# Fitting an antibody to a DUF2283 domain

How does an antibody hold a surface made largely of strands and loops, where small polar groups and charges lie among a few aromatic and aliphatic side chains? Covering a polar group strips it of water, so the binder must repay that cost with hydrogen bonds, paired charges and close fit. Our target is a DUF2283 domain-containing protein from the TACK group, and our binder is an antibody Fv.

Target sequence: MEKDRIVMSYDKDADTVYISFGKPRKAVSEEIDPYVIVRRDPKTKEMVGITITNFSKYFETKKRLSIETPAS

Starting Fv: VH: QVQLVESGPGLVQPSQSLSITCTVSGFSLTDYMIHWVRQSPGKGLEWLGVIFWDDHENYNAAFISRLSITKDNSKSQVFFKMNSLQPNDTAVYYCDRWDYGKKPRYYWGQGTLVTVSA VL: DVLMTQSPLSLPVSLGDQASISCRSSQTLVDPNGNNYLEWYLQKPGQSPKLLIYKASNRAYGVPDRFSGSGSGTDFTLKISRVEAEDLGVYYCFQSRLEPFTFGGGTKLEIK

Folding the sequences together gives this model.
């Protein structure tokens, strides 16, 4: 099997971080927090990505971000 | 000179599949997302989905069961395939370059009309 | 889904008039930093939509200063201080905060 990767990219102009897990997959987005969007496979509910908007501002008042994953 | 051009079949029979190719120039598909939007008389403008620079795909939940967006980075082409078309899928289909919340460079193709006959 | 409601549907004007177009969203489009993820587009016949305003009030590159956007949260307004012939067409608001991203139904700006 190919190794799964976590790919993180930062769009400086949009102040947005994109985090992708594993191989490319179909997903639907869900806002879980005002700045935090989770992308999930709608069938399995597996998290396939996270988008953090206003990234630099998010951590001005917070020290960590925790996201629950579905039970496997 | 950023440009996007859609190429589609024009006419589609009911229950058949629609395939549209978006050919891009002036930028790399490895650096930008490509979104799909359609415009129909019945529902106006509708966002359908997006393919990311890293090939992840995100969809409007209403379309995810019959829509697939793929791409070939080396050919600068994005492929839109939608199954089980019905007459109310008649619309102008657009591809556009848009990286969520980016300032001012929202680029659209000219659109391609797809008519689903009765 | 966020419902975007525009009014009026049709706005007849004379050249040189001020025009005002309203857009209301069913959910807030403002983030905690005060950014409003609301855009305005103009679509002329036979053309694709063209971006006018992003983040509720910022003019896109090349857009004349007679266009201005205002509002926050759920209520937004596009104003044209002196309508010119090139401004005629259909105006759409668009929210880019919550997927699925959604458009308003459009407002046709036309000559009386």
């Amino acid at each position: 099997m190919e190794k799964d990767r976590i790919v993180m990219s930062y769009d400086k102009d949009a102040d947005t971080v994109y985090i992708s897990f594993g191989k490319p997959r179909k997903a639907v987005s869900e806002e879980i927090d005002p700045y935090v969007i989770v992308r999930r496979d709608p069938k399995t509910k597996e998290m396939v990505g996270i988008t953090i908007t206003n990234f630099s501002k998010y951590f001005e008042t917070k020290k960590r971000l925790s996201i629950e994953t579905p039970a496997s | 000179q950023v440009q996007l051009v859609e190429s589609g079949p024009g006419l589609v029979q009911p229950s058949q599949s629609l395939s549209i190719t978006c050919t891009v120039s002036g930028f790399s598909l490895t650096d930008y997302m490509i979104h799909w939007v359609r415009q129909s008389p019945g529902k106006g403008l509708e966002w359908l989905g997006v393919i990311f620079w890293d090939d992840h795909e995100n969809y409007n939940a209403a379309f995810i069961s019959r829509l697939s967006i793929t791409k070939d980075n080396s050919k600068s082409q994005v492929f839109f395939k939608m199954n089980s078309l019905q007459p109310n899928d008649t619309a102008v289909y657009y591809c556009d370059r848009w990286d969520y919340g980016k300032k001012p460079r929202y680029y659209w193709g000219q659109g391609t009309l797809v008519t689903v006959s009765a | 889904d966020v419902l975007m409601t525009q009014s009026p549907l049709s706005l007849p004007v004379s050249l040189g008039d001020q025009a005002s177009i309203s857009c209301r969203s069913s959910q807030t489009l403002v983030d905690p930093n005060g950014n409003n993820y609301l855009e305005w587009y103009l679509q002329k016949p036979g053309q694709s939509p063209k971006l006018l305003i992003y983040k509720a009030s910022n003019r896109a590159y090349g857009v004349p200063d007679r266009f201005s956007g205002s509002g926050s949260g759920t209520d937004f307004t596009l104003k044209i201080s002196r309508v010119e012939a090139e401004d005629l067409g259909v105006y759409y608001c668009f929210q880019s905060r919550l997927e699925p991203f959604t458009f308003g139904g459009g407002t046709k700006l036309e000559i009386k």

All structures and binding effects here are computed predictions, not measurements. The prefixes H: and L: mark the heavy and light chains, and unprefixed residues belong to the target. Numbering is sequential along each chain rather than by an antibody convention. Each step mutates the running best, initially the starting Fv, and is judged against it.

## Step 1. H:W53T

H:W53T is worth a look, because it is predicted to impair binding. In CDR-H2, H:Trp53 lies against the strand residues Ser9 and Tyr18, whereas the threonine variant cannot be placed reliably on the target. A short, polar side chain probably cannot replace the broad face of the indole. We keep tryptophan.

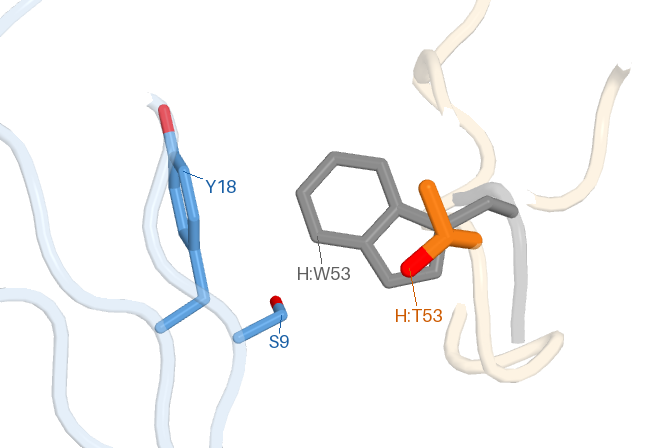
H:W53T beside Ser9 and Tyr18, with the old side chain in gray, the new one in orange and target residues in blue. Only one of the repeated predictions is pictured each time, with dashes for its possible hydrogen bonds; the text counts only contacts that most of the models share.

## Step 2. H:W53F

The binder bearing H:W53F is predicted to stick to the target better than the running best. Phenylalanine meets Ser9 and Tyr18 just as tryptophan does. With the partners unchanged, we can only infer that the smaller ring fits more comfortably while still offering a flat face. This variant becomes the running best.

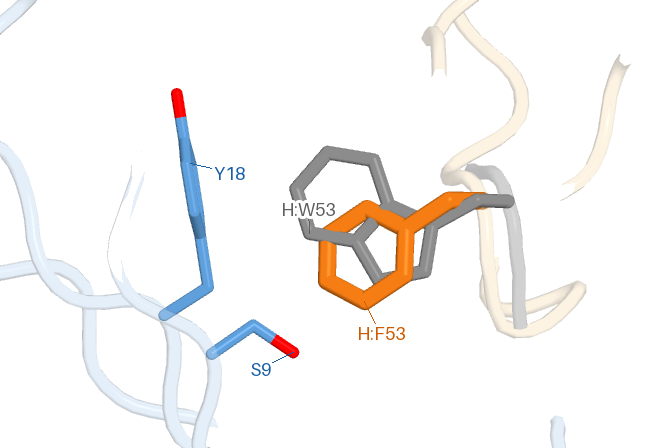
H:W53F with Ser9 and Tyr18.

## Step 3. H:N58D and L:R97L

For H:N58D with L:R97L, the computed result is a large loss in binding. H:Asn58, in CDR-H2, hydrogen-bonds to Ser29 and touches Val28 and Arg39, while L:Arg97, in CDR-L3, forms a salt bridge with Glu31. The variant has no dependable binding geometry. Aspartate lacks asparagine's hydrogen-bond donor and leucine cannot pair with a carboxylate, so either could be responsible. Both are dropped.

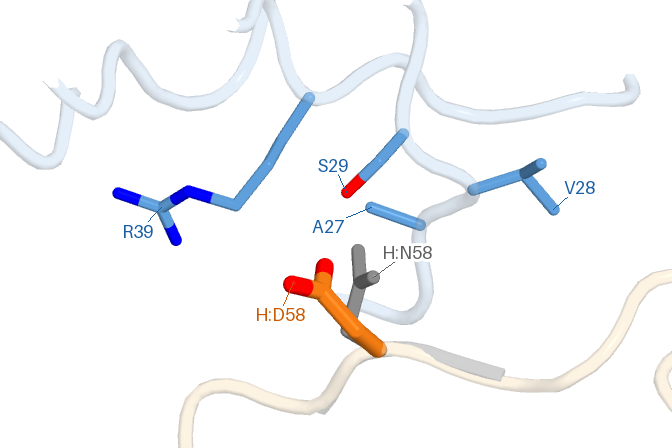
H:N58D, with the variant laid onto the earlier design's pose, near Ala27, Val28, Ser29 and Arg39.

## Step 4. L:V30L

With L:V30L, predicted binding comes out weaker than for the running best. Neither valine nor leucine makes lasting contact with the target from this CDR-L1 position, so the contacts do not explain the loss. Valine stays.

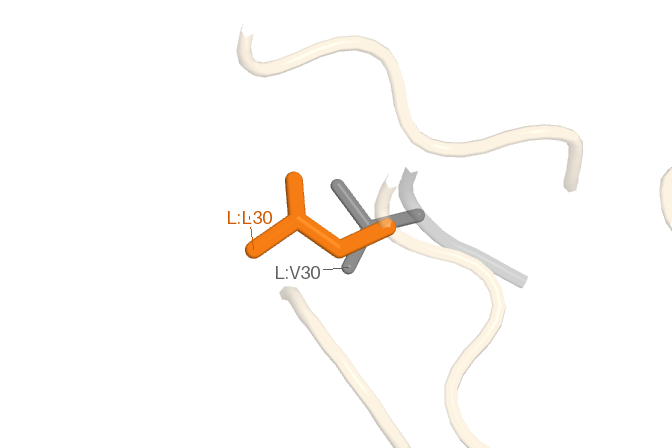
L:V30L, with no target residue close enough to draw.

## Step 5. H:D54M and L:L98Y

The modelled effect of H:D54M with L:L98Y on binding is a large reduction. Beforehand, H:Asp54 in CDR-H2 hydrogen-bonds to Ser20, and L:Leu98 in CDR-L3 rests against Glu31. Afterwards, the complex cannot be modelled with confidence. Methionine is a poor partner for a hydroxyl, and tyrosine may crowd Glu31, but we cannot separate these effects. Neither mutation is kept.

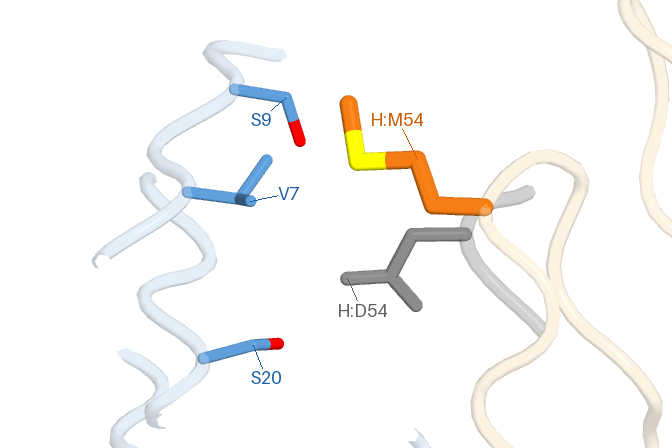
H:D54M with Val7, Ser9 and Ser20.

## Step 6. H:F53L and H:E57Q

H:F53L and H:E57Q, applied together, yield a looser predicted binder. Leucine loses the ring's hold on Ser9 and Tyr18. Glutamine preserves the CDR-H2 backbone hydrogen bonds to Arg25 and Ala27, but gives up glutamate's contact with Lys26. Elsewhere, H:Asn58 leaves Val28, and L:Asn33 trades a backbone hydrogen bond to Tyr35 for contact with Lys57. Losing either the ring or the negative charge could matter, and we retain both.

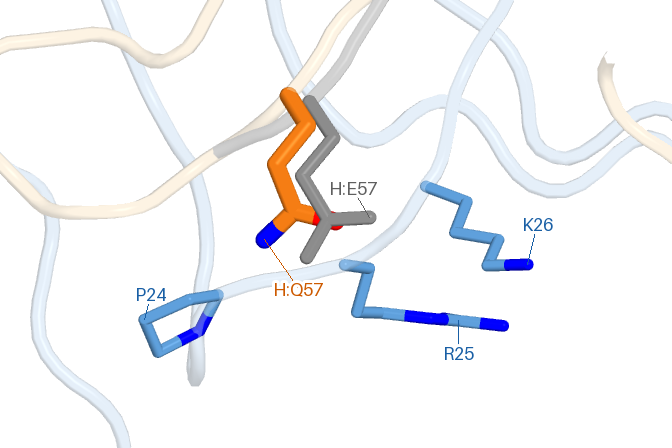
H:E57Q with Pro24, Arg25 and Lys26.

## Step 7. H:D55G

H:D55G is worth a look, because in the model it impairs binding. H:Asp55, in CDR-H2, leans against Pro24 in a target loop, which glycine only grazes. Removing the side chain sacrifices contact and may also make the binder's loop more flexible. Aspartate stays.

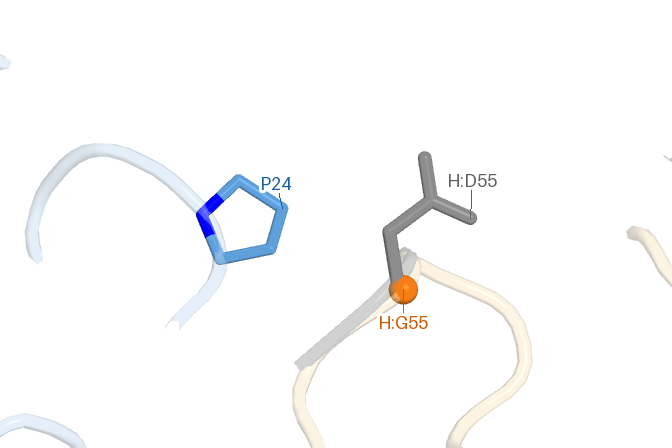
H:D55G beside Pro24.

## Step 8. H:H56W and L:R97M

The binder bearing H:H56W and L:R97M is expected to stick far worse than the running best. H:His56 in CDR-H2 nestles against Ser20 and Pro24, and L:Arg97 pairs with Glu31, but no trustworthy arrangement emerges for the variant. Tryptophan may be too large, and methionine is uncharged. As in step 3, a large loss accompanies removal of the arginine, though a second mutation again clouds the cause. We discard both.

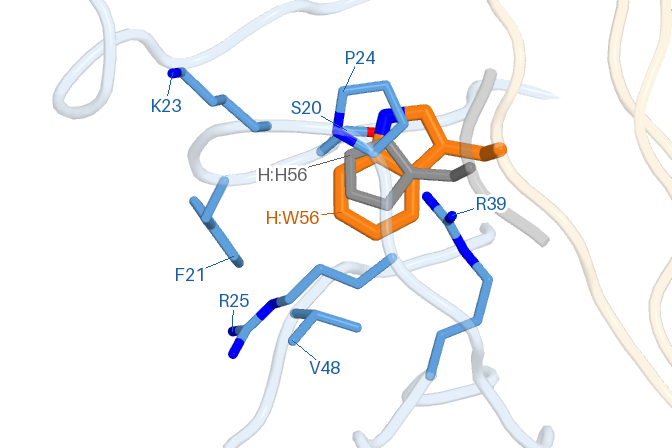
H:H56W with target residues including Ser20, Lys23, Pro24, Arg39 and Val48.

## Step 9. H:Y100P

For H:Y100P, the computed result is a gain in binding over the running best. H:Tyr100, in CDR-H3, only brushes Asp13 and Ala14, whereas proline settles against Ala14. Its compact, nonpolar ring plausibly suits alanine's methyl group, and its restricted backbone may steady the loop. Proline is carried forward.

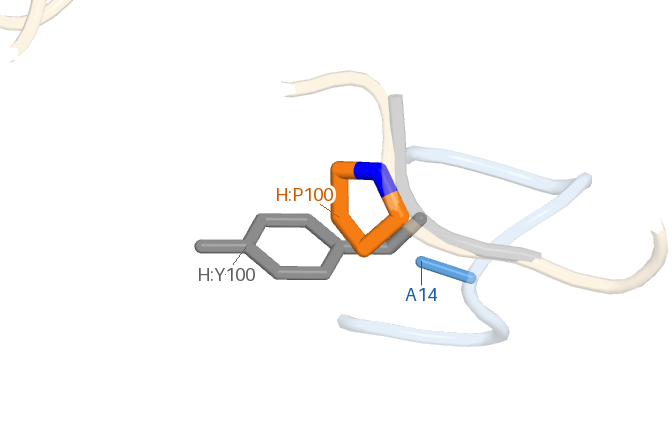
H:Y100P beside Ala14.

## Step 10. H:F52L and L:L98K

With H:F52L and L:L98K, predicted binding comes out stronger. In CDR-H2, H:Phe52 touches Tyr18 and Arg39, while leucine here keeps only Arg39. L:Lys98 turns leucine's simple contact with Glu31 into a salt bridge. Meanwhile, H:Phe53 gains contact with Asp11 and L:Asn33 loses some with Tyr35. Charge pairing and a better fit are both plausible causes, and this step cannot distinguish them. Both mutations join the running best.

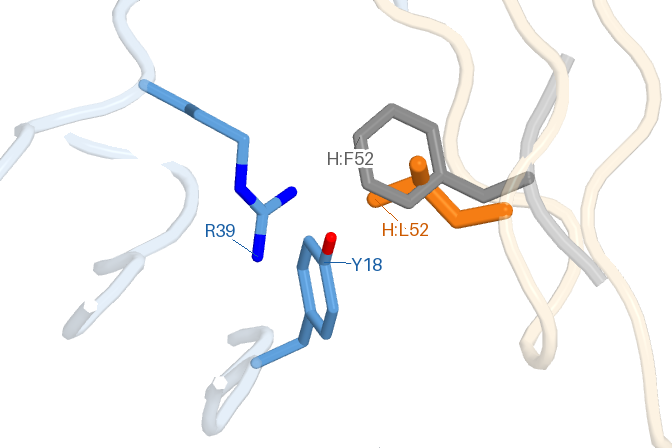
H:F52L with Tyr18 and Arg39.

## Step 11. H:D55W

The predicted effect of H:D55W on binding is a large reduction. Tryptophan touches Pro24 as aspartate does, and H:Asp54 even gains contact with Val7, so the contacts do not account for the loss. Together with the glycine result, this suggests a preference for modest size or negative charge. We keep aspartate.

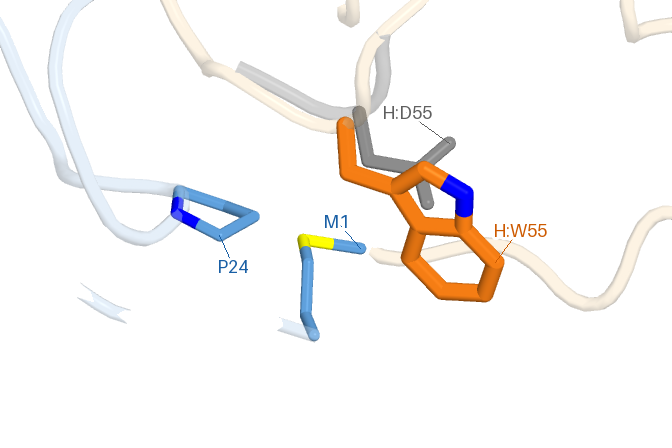
H:D55W with Met1 and Pro24.

## Step 12. H:F53Y

H:F53Y yields a binder predicted to be roughly equivalent to the running best. Tyrosine keeps the ring's contacts with Ser9, Asp11 and Tyr18 and adds a hydrogen bond to Asp11. That bond may merely repay the cost of taking water away from the hydroxyl and carboxylate. Phenylalanine remains.

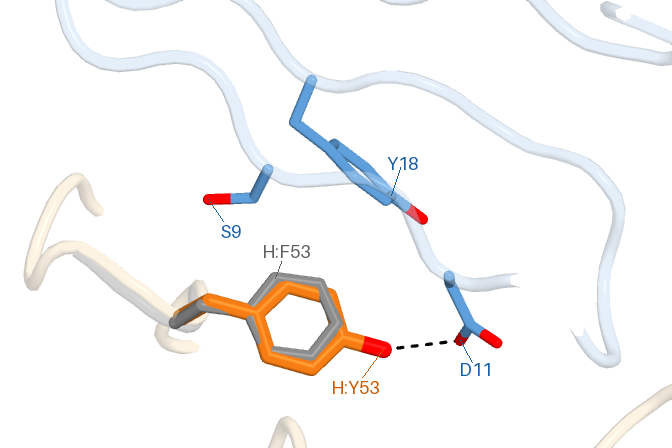
H:F53Y with Ser9, Asp11 and Tyr18.

## Step 13. L:Y37L

L:Y37L is worth a look, because it is predicted to improve binding. In the running best, L:Tyr37 of CDR-L1 scarcely reaches Asn54, and leucine makes no persistent target contact. The neighbors rearrange, however: L:Asn33 gives up a hydrogen bond to Tyr35 and now touches and hydrogen-bonds to Asn54, while L:Asp31 loses its bond to Asn54. The benefit may therefore come from reseating the loop. We adopt leucine.

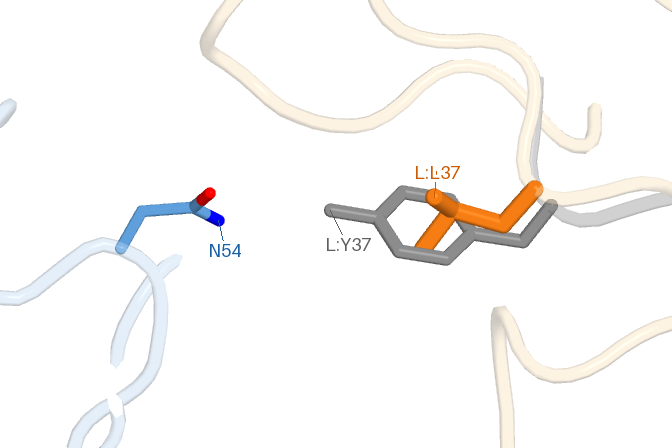
L:Y37L near Asn54.

## Step 14. H:W98R

The binder bearing H:W98R is expected to stick about as well as the running best. Neither side chain engages the target consistently from this CDR-H3 position, which may be why such a different chemistry is tolerated. Tryptophan is retained.

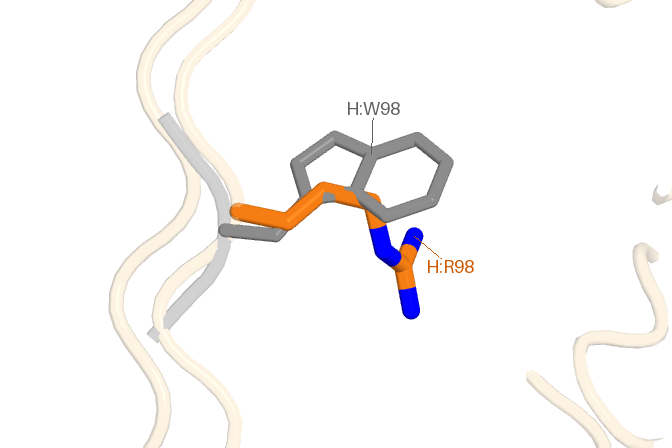
H:W98R, with no target residue near enough to show.

## Step 15. L:A60F

For L:A60F, the computed result is approximate parity in binding. This CDR-L2 position has no regular target partner with either residue, so the added ring apparently finds nothing to grip. H:Pro100 loses its contact with Ala14 without a clear penalty. Alanine stays.

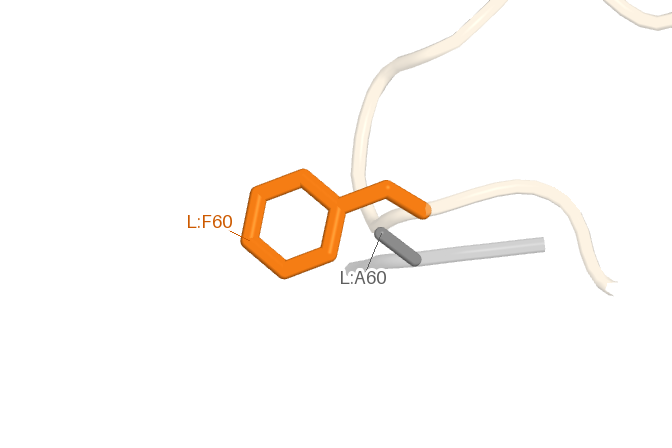
L:A60F, with no target residue within drawing range.

## Step 16. L:V30L

With L:V30L, now on the updated running best, predicted binding again comes out weaker. The position still has no stable target contact. Across the interface, H:Leu52 loses Tyr18 and Arg39, and H:Phe53 loses Asp11, which gains a salt bridge with H:Lys102. We might infer that valine supports the binding geometry indirectly, and we keep it.

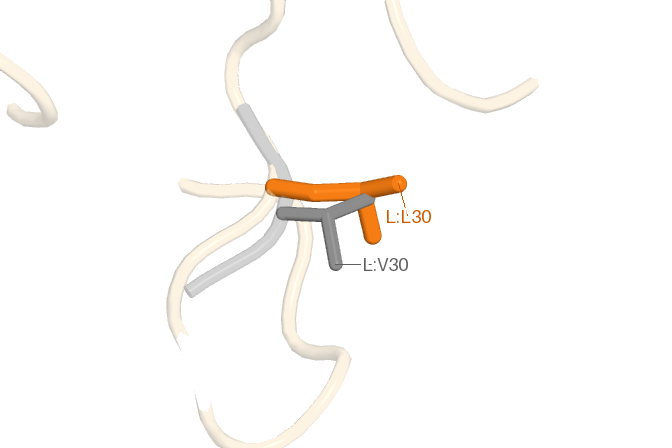
L:V30L, with no target residue close enough to appear.

## Step 17. H:R105K

The modelled effect of H:R105K on binding is essentially neutral. The swap preserves positive charge at a CDR-H3 position where neither residue holds on to the target. H:Leu52 slips away from Tyr18, with little apparent cost. Arginine remains.

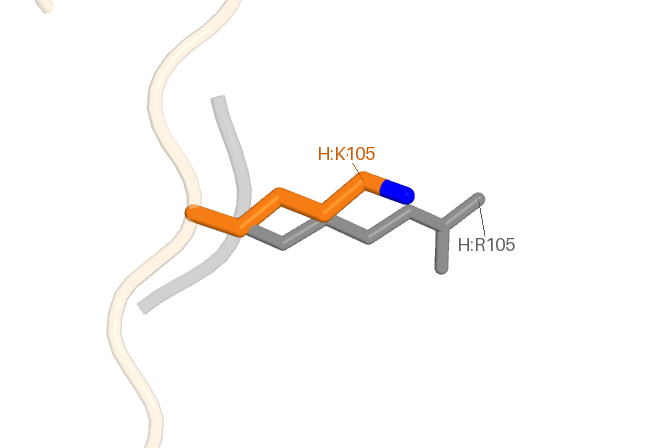
H:R105K, with no target residue near enough to draw.

## Step 18. H:L52F

H:L52F yields a looser predicted binder. Both residues touch Tyr18 and Arg39, but with phenylalanine, H:Phe53 loses Asp11 and H:Pro100 loses Ala14. The larger ring may keep these residues from seating fully. This reversal isolates one mutation from step 10 and favors leucine in the present background, so leucine stays. The separate contribution of L:Lys98 remains unknown.

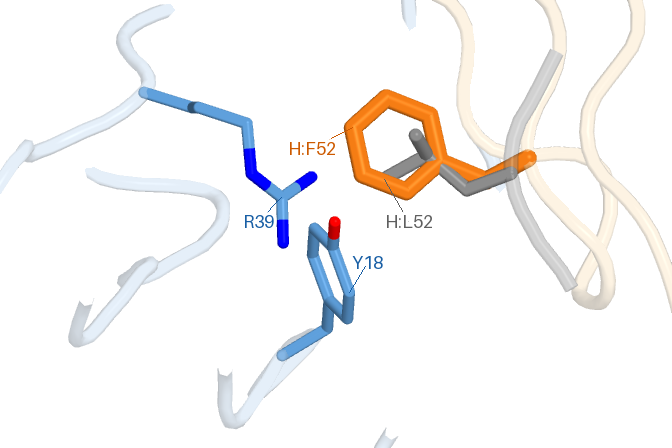
H:L52F with Tyr18 and Arg39.

## The resulting design

The best design overall comes from step 13 and carries H:F52L, H:W53F, H:Y100P, L:Y37L and L:L98K. It is predicted to bind far better than the starting Fv, with a confidently modelled interface.

Final Fv: VH: QVQLVESGPGLVQPSQSLSITCTVSGFSLTDYMIHWVRQSPGKGLEWLGVILFDDHENYNAAFISRLSITKDNSKSQVFFKMNSLQPNDTAVYYCDRWDPGKKPRYYWGQGTLVTVSA VL: DVLMTQSPLSLPVSLGDQASISCRSSQTLVDPNGNNLLEWYLQKPGQSPKLLIYKASNRAYGVPDRFSGSGSGTDFTLKISRVEAEDLGVYYCFQSRKEPFTFGGGTKLEIK

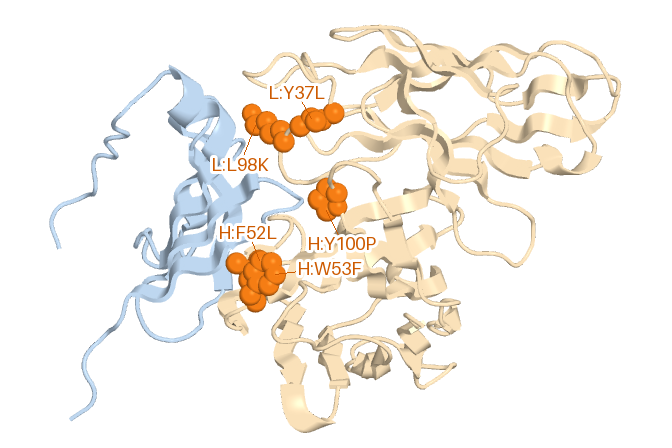
The whole final complex, with the target in pale blue, the binder in pale orange and side chains that differ from the start as orange spheres.

## What this target wants

CDR-H2 carries much of the modelled interface. The predictions favor leucine at H:52 against Tyr18 and Arg39, and a single aromatic ring at H:53 against Ser9, Asp11 and Tyr18. They also favor aspartate at H:55 beside Pro24 and, in CDR-H3, proline at H:100 beside Ala14.

The backbones of H:Glu57 and H:Tyr59 hydrogen-bond to the stretch from Arg25 to Ala27, with the framework residue H:Ile64 alongside. H:Asp54 and H:Asn58 supply polar partners for Ser20 and Ser29, and H:His56 fits against Pro24. These three look worth preserving, although each is mutated only as part of a pair.

On the light chain, the models favor a positive charge facing Glu31, though that evidence also comes from paired mutations. L:Arg97 provides it in the final model, where the L:Lys98 salt bridge does not persist. L:Asn33 engages Asn54, with leucine preferred to tyrosine at L:37 and valine to leucine at L:30.

The predictions argue against threonine at H:53, glycine or tryptophan at H:55, and trading the polar and charged contacts for hydrophobic ones. Overall, they favor moderately sized side chains that fit closely over extra bulk.